Designing a minibinder for a Pseudomonas Arm DNA-binding domain-containing protein

The target is the Arm DNA-binding domain-containing protein from Pseudomonas.

Target sequence: MKTKITLKLISGLEPGTKAYRVHDTQQPGLFIRVLPSGHMSYMVTWARNKNVTLGRVGKMTLDQARREVARYLAEAHEHGEPLAVTSGRRDATIPTLEAFLDDHFEPWALGHHKDGENGLRAIRHSFAELLPLRLDEIDARRIEKLRSCWLESGLAPTTANRNLVRLKGALSRAVEWGCLRFTRL

Starting binder sequence: DEERFAREALEFLLSFKDESPDEREFALDQALDQVDNLFGDEDEDIINDLFIRVEAAQAYVNSL

Predicted structure:
């Protein structure tokens, strides 16, 4: 539904059997998400499948929601996405390698793989320099640099390769699980 | 698929079980936004089922 949102309209919104959206004609990019439970939130959209919750109806005012949408859209135009998605929420929700290993990977490894403990210890030892980095800060360039340092220091190439396979496996799981921790898009 | 999404949403919400109410609400918002980001790519009945399942998962986590 697309209409001018007013306080009277909001007070009359009722949950249906299905989730629905009310798009504001006064502030393009603003909509209200109404869930069957009665959960209602102000939302901003800046592209196809790019949606973020601004705040709950009743906690955030309509005027605040309109101002926030305008700000988010300006930032998305300039930077490709709103800054709150890029910096604040992204930093708050993306674990470091150490936190990921401790909170997610170790419980999985202990429950599914006897060799998981050895693999985890090897990752912590070999990638100690990367442990304080957030998962999104670990890229191919950093890994290539680290591999070069190992080989220069005398580490066997077969050992270096095995360490990288273990890290790649762990990061693959992090990407799979991390997609539910981010709304940066 | 729908079952994989629902499982991952529950695991994500569980990771906030010991956090403040505001942090758990933020996690709920993140999970709901991910369902919104599937809108138009999935069947409407699947999308509505996922909204329901995400809120049910949050209710379970809040009961712990």
């Amino acid at each position: 539904m697309k209409t001018k949102i007013t306080l009277k309209l909001i007070s009359g919104l009722e949950p249906g059997t299905k989730a629905y959206r009310v798009h504001d004609t006064q502030q393009p990019g603003l909509f209200i998400r109404v869930l069957p439970s009665g959960h209602m939130s102000y939302m901003v959209t800046w592209a196809r499948n790019k949606n973020v919750t601004l705040g709950r109806v009743g906690k955030m005012t309509l005027d605040q929601a309109r101002r926030e949408v305008a700000r988010y859209l300006a930032e998305a135009h300039e930077h490709g996405e709103p800054l709150a998605v890029t910096s604040g929420r992204r930093d708050a929700t993306i674990p470091t390698l150490e936190a990921f290993l401790d909170d997610h990977f170790e419980p999985w490894a202990l429950g599914h793989h006897k060799d998981g403990e050895n693999g985890l210890r090897a990752i912590r030892h070999s990638f100690a320099e990367l442990l304080p980095l957030r998962l999104d800060e670990i890229d191919a360039r950093r890994i290539e640099k680290l591999r070069s340092c190992w080989l220069e220091s005398g580490l066997a190439p077969t050992t270096a390769n095995r360490n990288l396979v273990r890290l790649k496996g762990a990061l693959s799981r992090a990407v799979e699980w991390g997609c539910l921790r981010f709304t940066r898009l | 698929d729908e079952e994989r999404f629902a499982r991952e949403a529950l695991e994500f919400l569980l990771s906030f079980k010991d956090e403040s109410p505001d942090e758990r609400e933020f996690a709920l918002d993140q999970a709901l936004d991910q369902v919104d980001n599937l809108f138009g790519d999935e069947d409407e009945d699947i999308i509505n089922d996922l909204f329901i399942r995400v809120e049910a998962a949050q209710a379970y986590v809040n009961s712990l």

All structures and binding outcomes here are computed predictions, not measurements.

Q: Would the starting binder, the first running best, bind better or worse after Phe12→Met, Glu44→Thr and Glu55→Tyr?

A: Worse, the prediction says. Binder Phe12 rests against target Arg181, whereas Met12 finds no lasting partner. Binder Tyr55 keeps the packing on target Leu35 but trades glutamate's hydrogen bond to target Ser37 for one to His39. Position 44 only grazes target Lys18 either way. The binder also shifts, and no single change can be blamed.

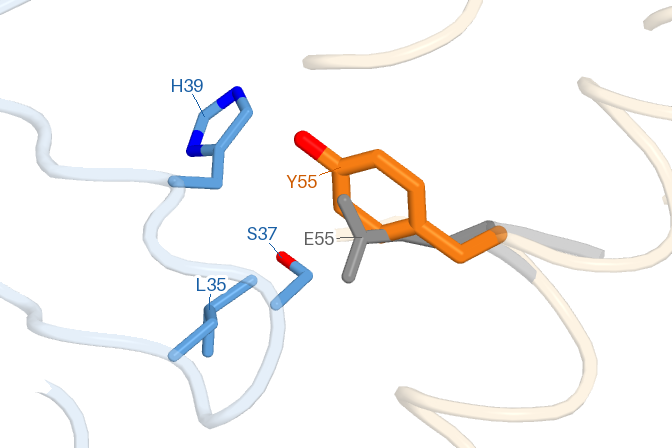
Glu55→Tyr, with the old side chain in gray, the new one in orange, and target Leu35, Ser37 and His39 in blue. In every panel, a dashed line is a polar contact in that particular model; the description keeps to bonds found in a majority of the models.

Q: Can you tell me whether Gln30→Asn improves or worsens binding to the target?

A: It is predicted to worsen it. Binder Gln30, in the second helix, brushes target Arg181. Asparagine, a carbon shorter, makes no consistent contact, and the binder moves. So faint a lost contact hardly explains the result.

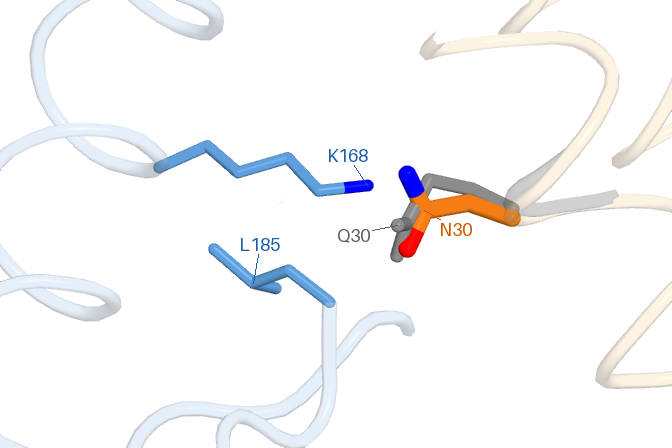
Gln30→Asn, shown with target Lys168 and Leu185.

Q: Would you keep the Glu25→Gln mutant or drop it?

A: Drop it; modelled binding suffers. Binder Glu25, in the second helix, forms salt bridges with target Arg56 and Lys59, while Gln25 merely skims target His39 and Arg56. Glutamine is nearly the same size but neutral, so the negative charge is probably what this basic patch favors.

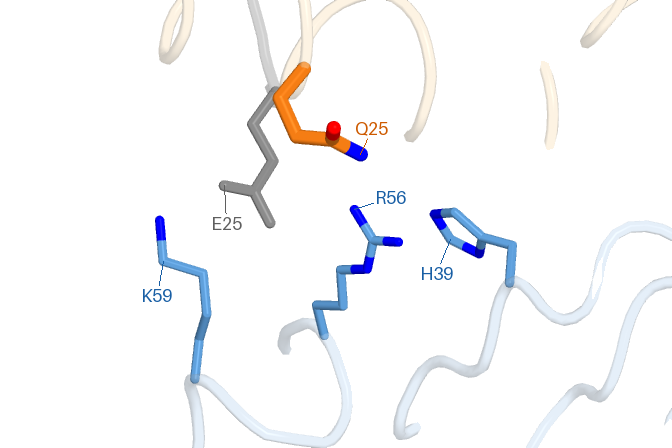
Glu25→Gln beside target His39, Arg56 and Lys59.

Q: If Glu8→Asp were made, would binding to the target suffer?

A: No, it is expected to hold steady, and the running best keeps Glu8. Neither acid makes a lasting target contact from this spot in the binder's first helix. Although the binder repositions, shortening an unengaged side chain seems to cost little.

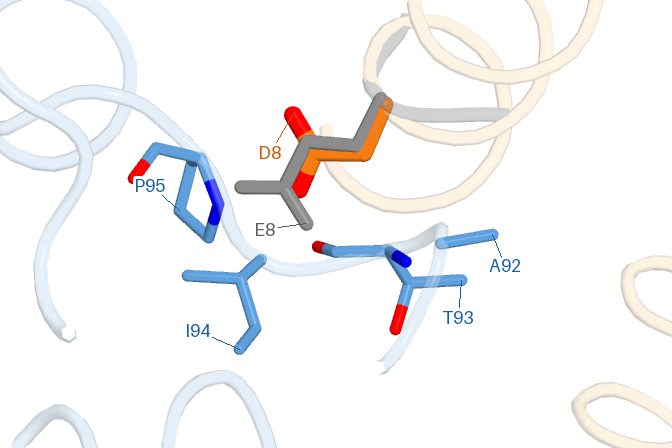
Glu8→Asp, shown with target Ala92, Thr93, Ile94 and Pro95.

Q: Does the mutant with Glu25→Asp, Phe39→Ser and Asp41→Glu retain, exceed or fall short of the binding of the running best?

A: It retains it in the prediction, and is not carried forward. Binder Asp25 preserves the salt bridges to target Arg56 and Lys59, which suggests that charge matters more than length there. Binder Ser39 hydrogen-bonds to target Arg21 in place of the ring's packing. In the binder's loop, Glu41 keeps the hydrogen bond to target Asn49 but loses the salt bridge to Arg48. A new bridge from binder Asp29 to target Arg56 may compensate.

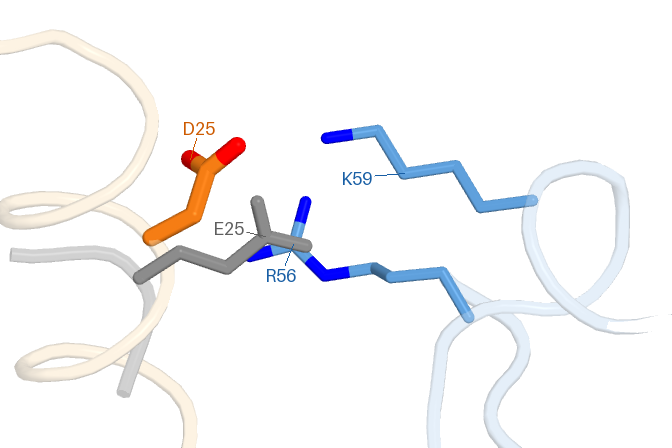
Glu25→Asp beside target Arg56 and Lys59.

Q: Arg4→His would impair recognition of the target. True?

A: Not true; predicted recognition stays steady, and Arg4 remains. Neither residue engages the target consistently from this site early in the binder's first helix, which may be why the swap matters little despite some movement of the binder.

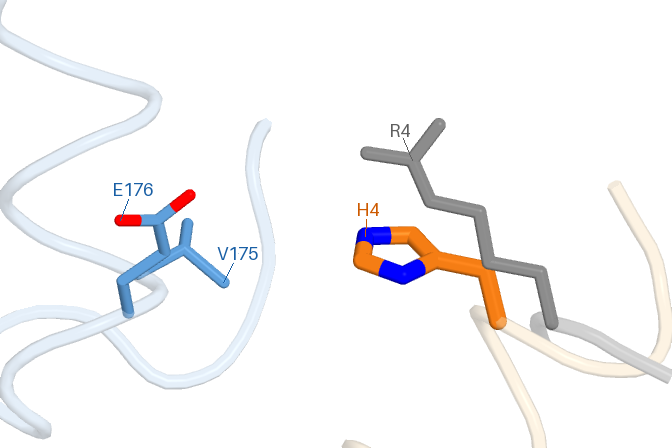
Arg4→His, shown with target Val175 and Glu176.

Q: Would the binder bind better or worse after Gln30→Glu, Asp41→Thr and Glu44→Ile?

A: Far worse, as modelled. The mutant cannot be placed reliably, so its contacts are unknown. In the running best, Asp41 pairs with target Arg48 and hydrogen-bonds to target Asn49, while binder Gln30 and Glu44 make only glancing contact. Threonine cannot form that salt bridge, but the Glu41 mutant loses it without apparent harm, so this is at most a partial explanation.

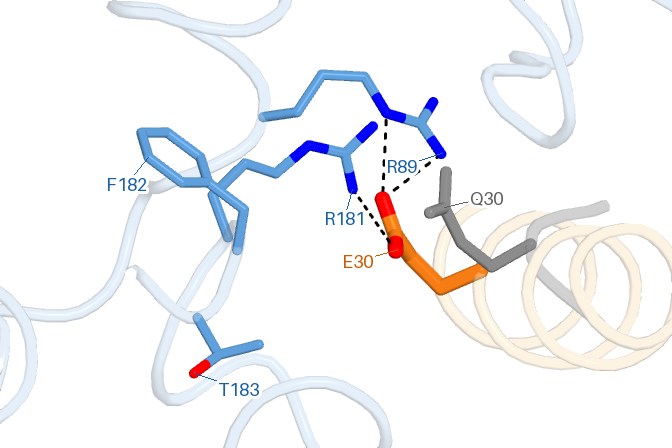
Gln30→Glu, shown with target Arg89, Arg181, Phe182 and Thr183.

Q: Does Gln34→Glu improve or worsen binding to the target?

A: Neither; it looks neutral in the prediction and is not adopted. Binder Gln34, in the second helix, only just reaches target Phe182. Glu34 has no regular partner as the binder resettles, so little seems to be lost or gained.

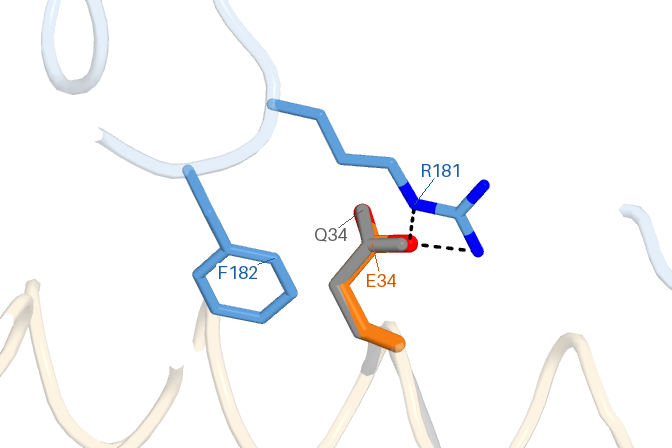
Gln34→Glu, shown with target Arg181 and Phe182.

Q: Would you keep or drop the mutant with Leu28→His, Phe39→Glu and Asn48→Ile?

A: Drop it; computed binding suffers. There are gains: binder His28 hydrogen-bonds to target Arg56, and binder Glu39 forms a salt bridge with target Arg21. In the third helix, however, Ile48 still leans on target Lys18 but lacks asparagine's hydrogen bond to the target Ala19 backbone, and binder Asp45 loses its salt bridge to Lys18. These losses may outweigh the gains, though the changes are not tested separately.

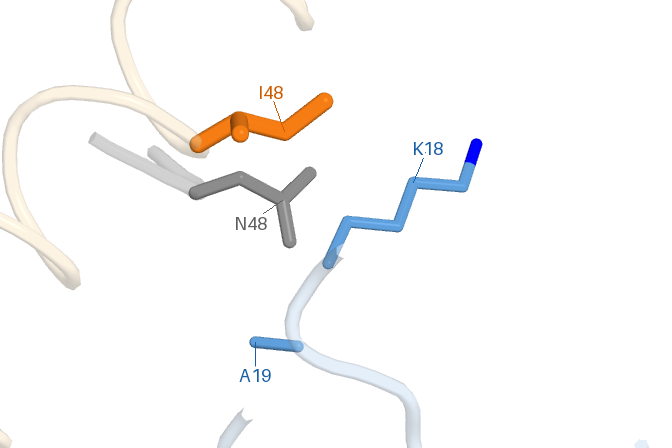
Asn48→Ile beside target Lys18 and Ala19.

Q: If Phe26→Met, Asp33→Ser and Asp36→Lys were made, would binding suffer?

A: Yes, predicted binding suffers greatly, and no dependable bound arrangement emerges. Binder Phe26 has no regular target partner, but both acids form salt bridges with target Arg33. Binder Asp33 also hydrogen-bonds to target Thr53, and binder Asp36 pairs with target Arg21. Removing one negative charge and reversing the other beside these arginines probably turns attraction into repulsion, although each change's share is unknown.

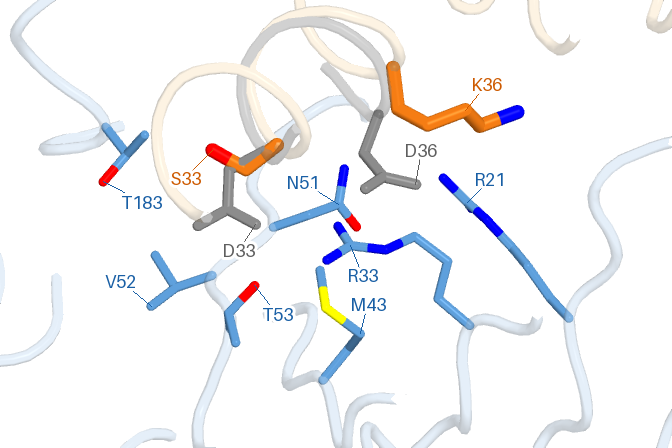
Asp36→Lys and Asp33→Ser, shown with target Arg21, Arg33, Asn51, Val52 and Thr53.

Q: Does the Phe51→Ile mutant retain, exceed or fall short of the binding of the running best?

A: It is predicted to fall short. Binder Phe51, in the third helix, lies against target Ala19, Arg33 and Leu35, whereas isoleucine reaches only Ala19. As the binder moves, its Leu32 and Asp33 also lose packing on target Leu35 and Thr53, respectively. The broad ring apparently covers a surface that a smaller, branched side chain cannot.

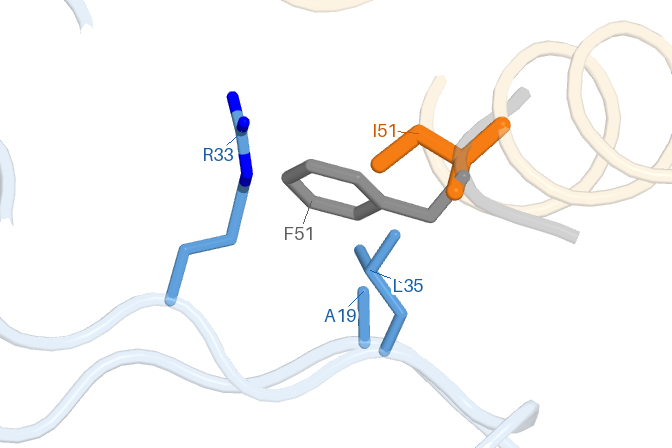
Phe51→Ile beside target Ala19, Arg33 and Leu35.

Q: Ala9→Asp would impair recognition of the target. True?

A: True, modelled recognition is impaired. Neither residue has a persistent target contact from the binder's first helix, so direct contacts do not explain it. Aspartate is charged and less suited to helices than alanine, and might disturb the binder's own fold, which would fit its altered placement.

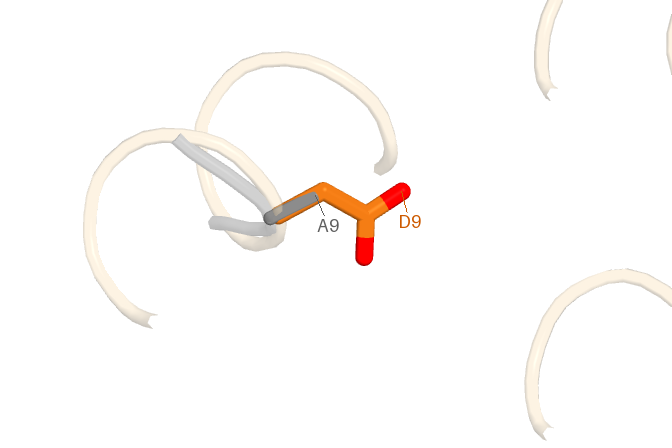
Ala9→Asp, with no target residue near enough to be drawn.

Q: Would the binder bind better or worse after Asp22→Leu, Asp29→Asn and Asn48→Thr?

A: Better, by prediction, and this mutant becomes the running best. Binder position 22 stays unengaged, and Asn29 rests on target Thr53 as aspartate does. Binder Thr48 keeps both the packing on target Lys18 and the hydrogen bond to the target Ala19 backbone that isoleucine lacks. The binder shifts, but these similar contacts do not reveal which change helps, or why.

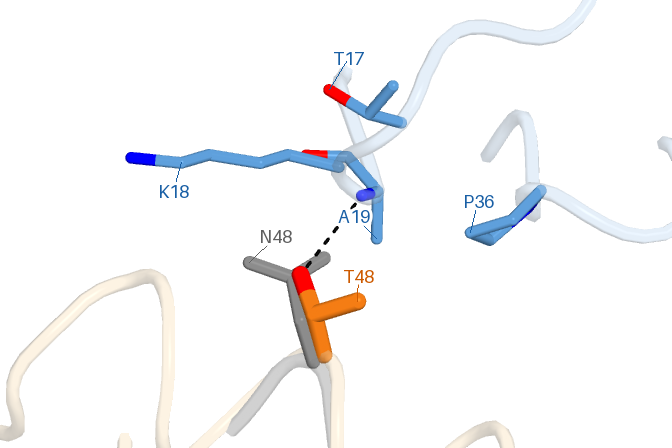
Asn48→Thr beside target Thr17, Lys18, Ala19 and Pro36.

Q: Can you tell me whether Gln30→Asn, made on this new running best, improves or worsens binding?

A: It improves predicted binding and is carried forward. Neither amide holds a target contact here, so the benefit may come from the binder's repositioning. Binder Glu25 gains a salt bridge to target Lys59 and binder Asn37 settles against target Asn51, while binder Leu32 loses its packing on target Arg33 and binder Glu44 its bridge to target Lys18. The same change is unfavorable in the starting design, so its effect depends on the surrounding sequence.

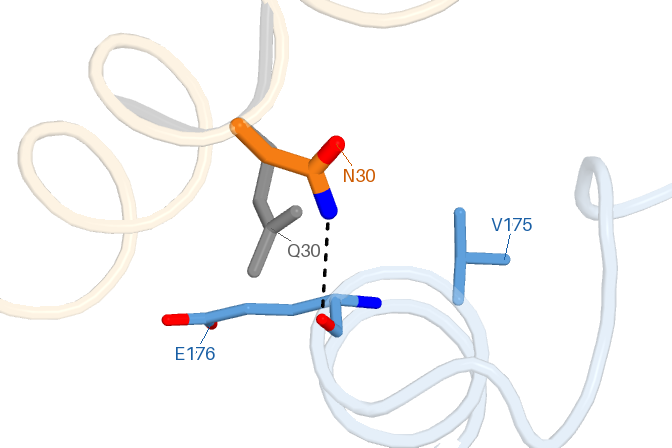
Gln30→Asn, shown with target Val175 and Glu176.

Q: Would you keep the Glu8→Arg mutant or drop it?

A: Keep it; computed binding improves, making it the running best. Where binder Glu8 has no lasting partner, Arg8 hydrogen-bonds to target His104. The binder shifts, and Phe12 and Phe16 of its first helix come to rest on target Ala92 and Arg90. Since aspartate here makes no difference in the starting design, arginine's reach and positive charge, near target Asp103, plausibly help this helix engage.

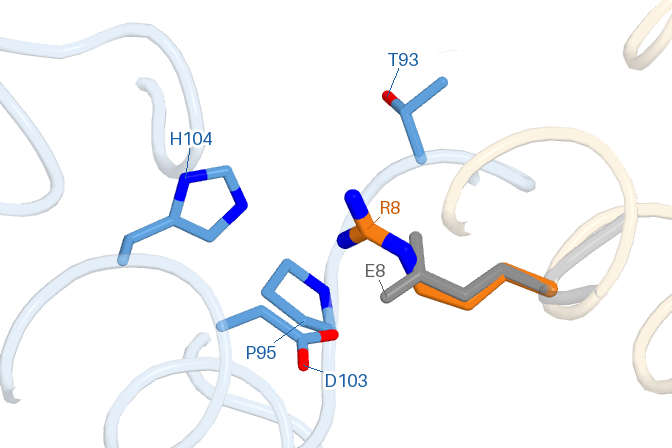
Glu8→Arg beside target Thr93, Pro95, Asp103 and His104.

Q: If Phe26→Leu were made, would binding to the target suffer?

A: No, it is predicted to hold steady, and Phe26 stays. This ring in the binder's second helix only grazes target Arg90, so leucine probably gives up little by losing that touch. Binder Glu25 also regains a salt bridge to target Arg56, without a clear net benefit.

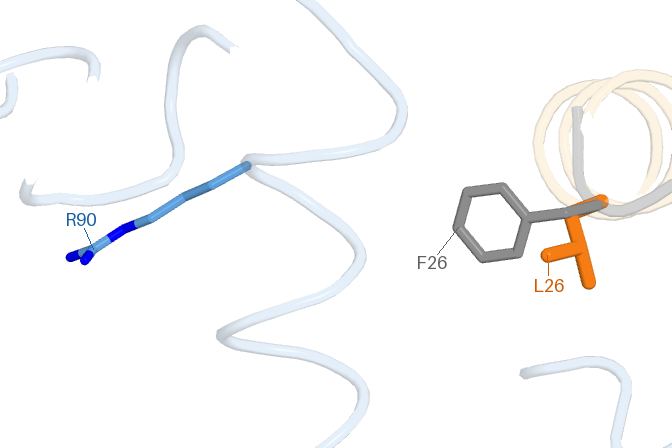
Phe26→Leu, shown with target Arg90.

Q: Does the mutant with Arg4→Asn, Asp33→Phe and Leu38→Ser retain, exceed or fall short of the binding of the running best?

A: It falls far short in the prediction, with no trustworthy placement on the target. Binder Arg4 only brushes target His104, but binder Leu38 sits against target Thr93, a contact that small, polar serine may lose. Phenylalanine cannot reproduce binder Asp33's salt bridge to target Arg33 or its hydrogen bonds to target Thr53. Both mutants lacking Asp33 fare very poorly, which implicates it without isolating it.

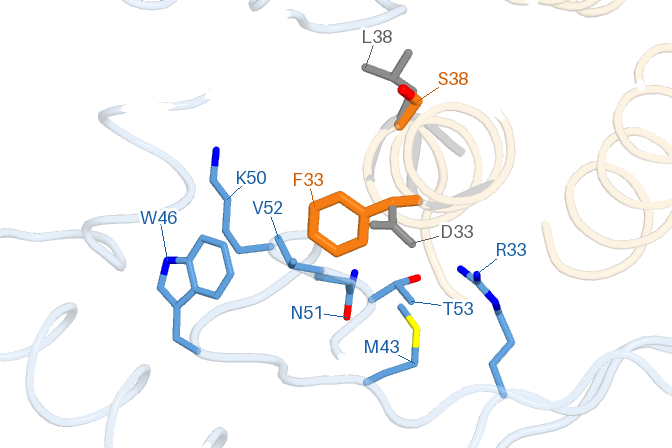
Asp33→Phe and Leu38→Ser, shown with target Arg33, Met43, Asn51, Val52 and Thr53.

The best design overall carries Glu8→Arg, Asp22→Leu, Asp29→Asn, Gln30→Asn and Asn48→Thr. It is predicted to bind far better than the start, with a confidently modelled interface.

Final binder sequence: DEERFARRALEFLLSFKDESPLEREFALNNALDQVDNLFGDEDEDIITDLFIRVEAAQAYVNSL

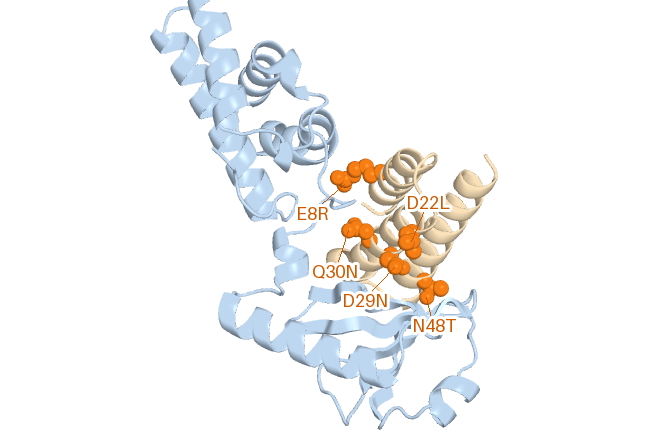
The whole final complex, with the target in pale blue, the binder in pale orange and the side chains that differ from the start as orange spheres.

The predictions favor a binder that meets this target's basic residues with acids: Asp33 and Asp36 at the patch formed by target Arg33 and Arg21, and glutamate or aspartate at position 25 near target Arg56 and Lys59. Binder Asp41 and Asp45 add salt bridges to target Arg48 and Lys18, and binder Asn37 hydrogen-bonds to target Asn51. Binder position 51 appears to need a broad ring over target Ala19, Arg33 and Leu35, and position 48 a small polar side chain that can bond to the Ala19 backbone.

They also favor engaging the target from Arg90 to His104. In the final model, binder Arg7 and Arg8 meet target Asp103 and His104, while binder Phe12, Phe16 and Leu38 lie against the target loop at Arg90, Ala92 and Thr93. Binder Asn30 and Gln34 hydrogen-bond to that loop, although Asn30 helps only once other changes are in place.

On this evidence, avoid neutralizing binder position 25, shrinking Phe51 to isoleucine or putting aspartate at position 9. Replacing Asp33 or Asp36 and making position 48 nonpolar also look unfavorable, though those warnings rest on mutants with several changes at once.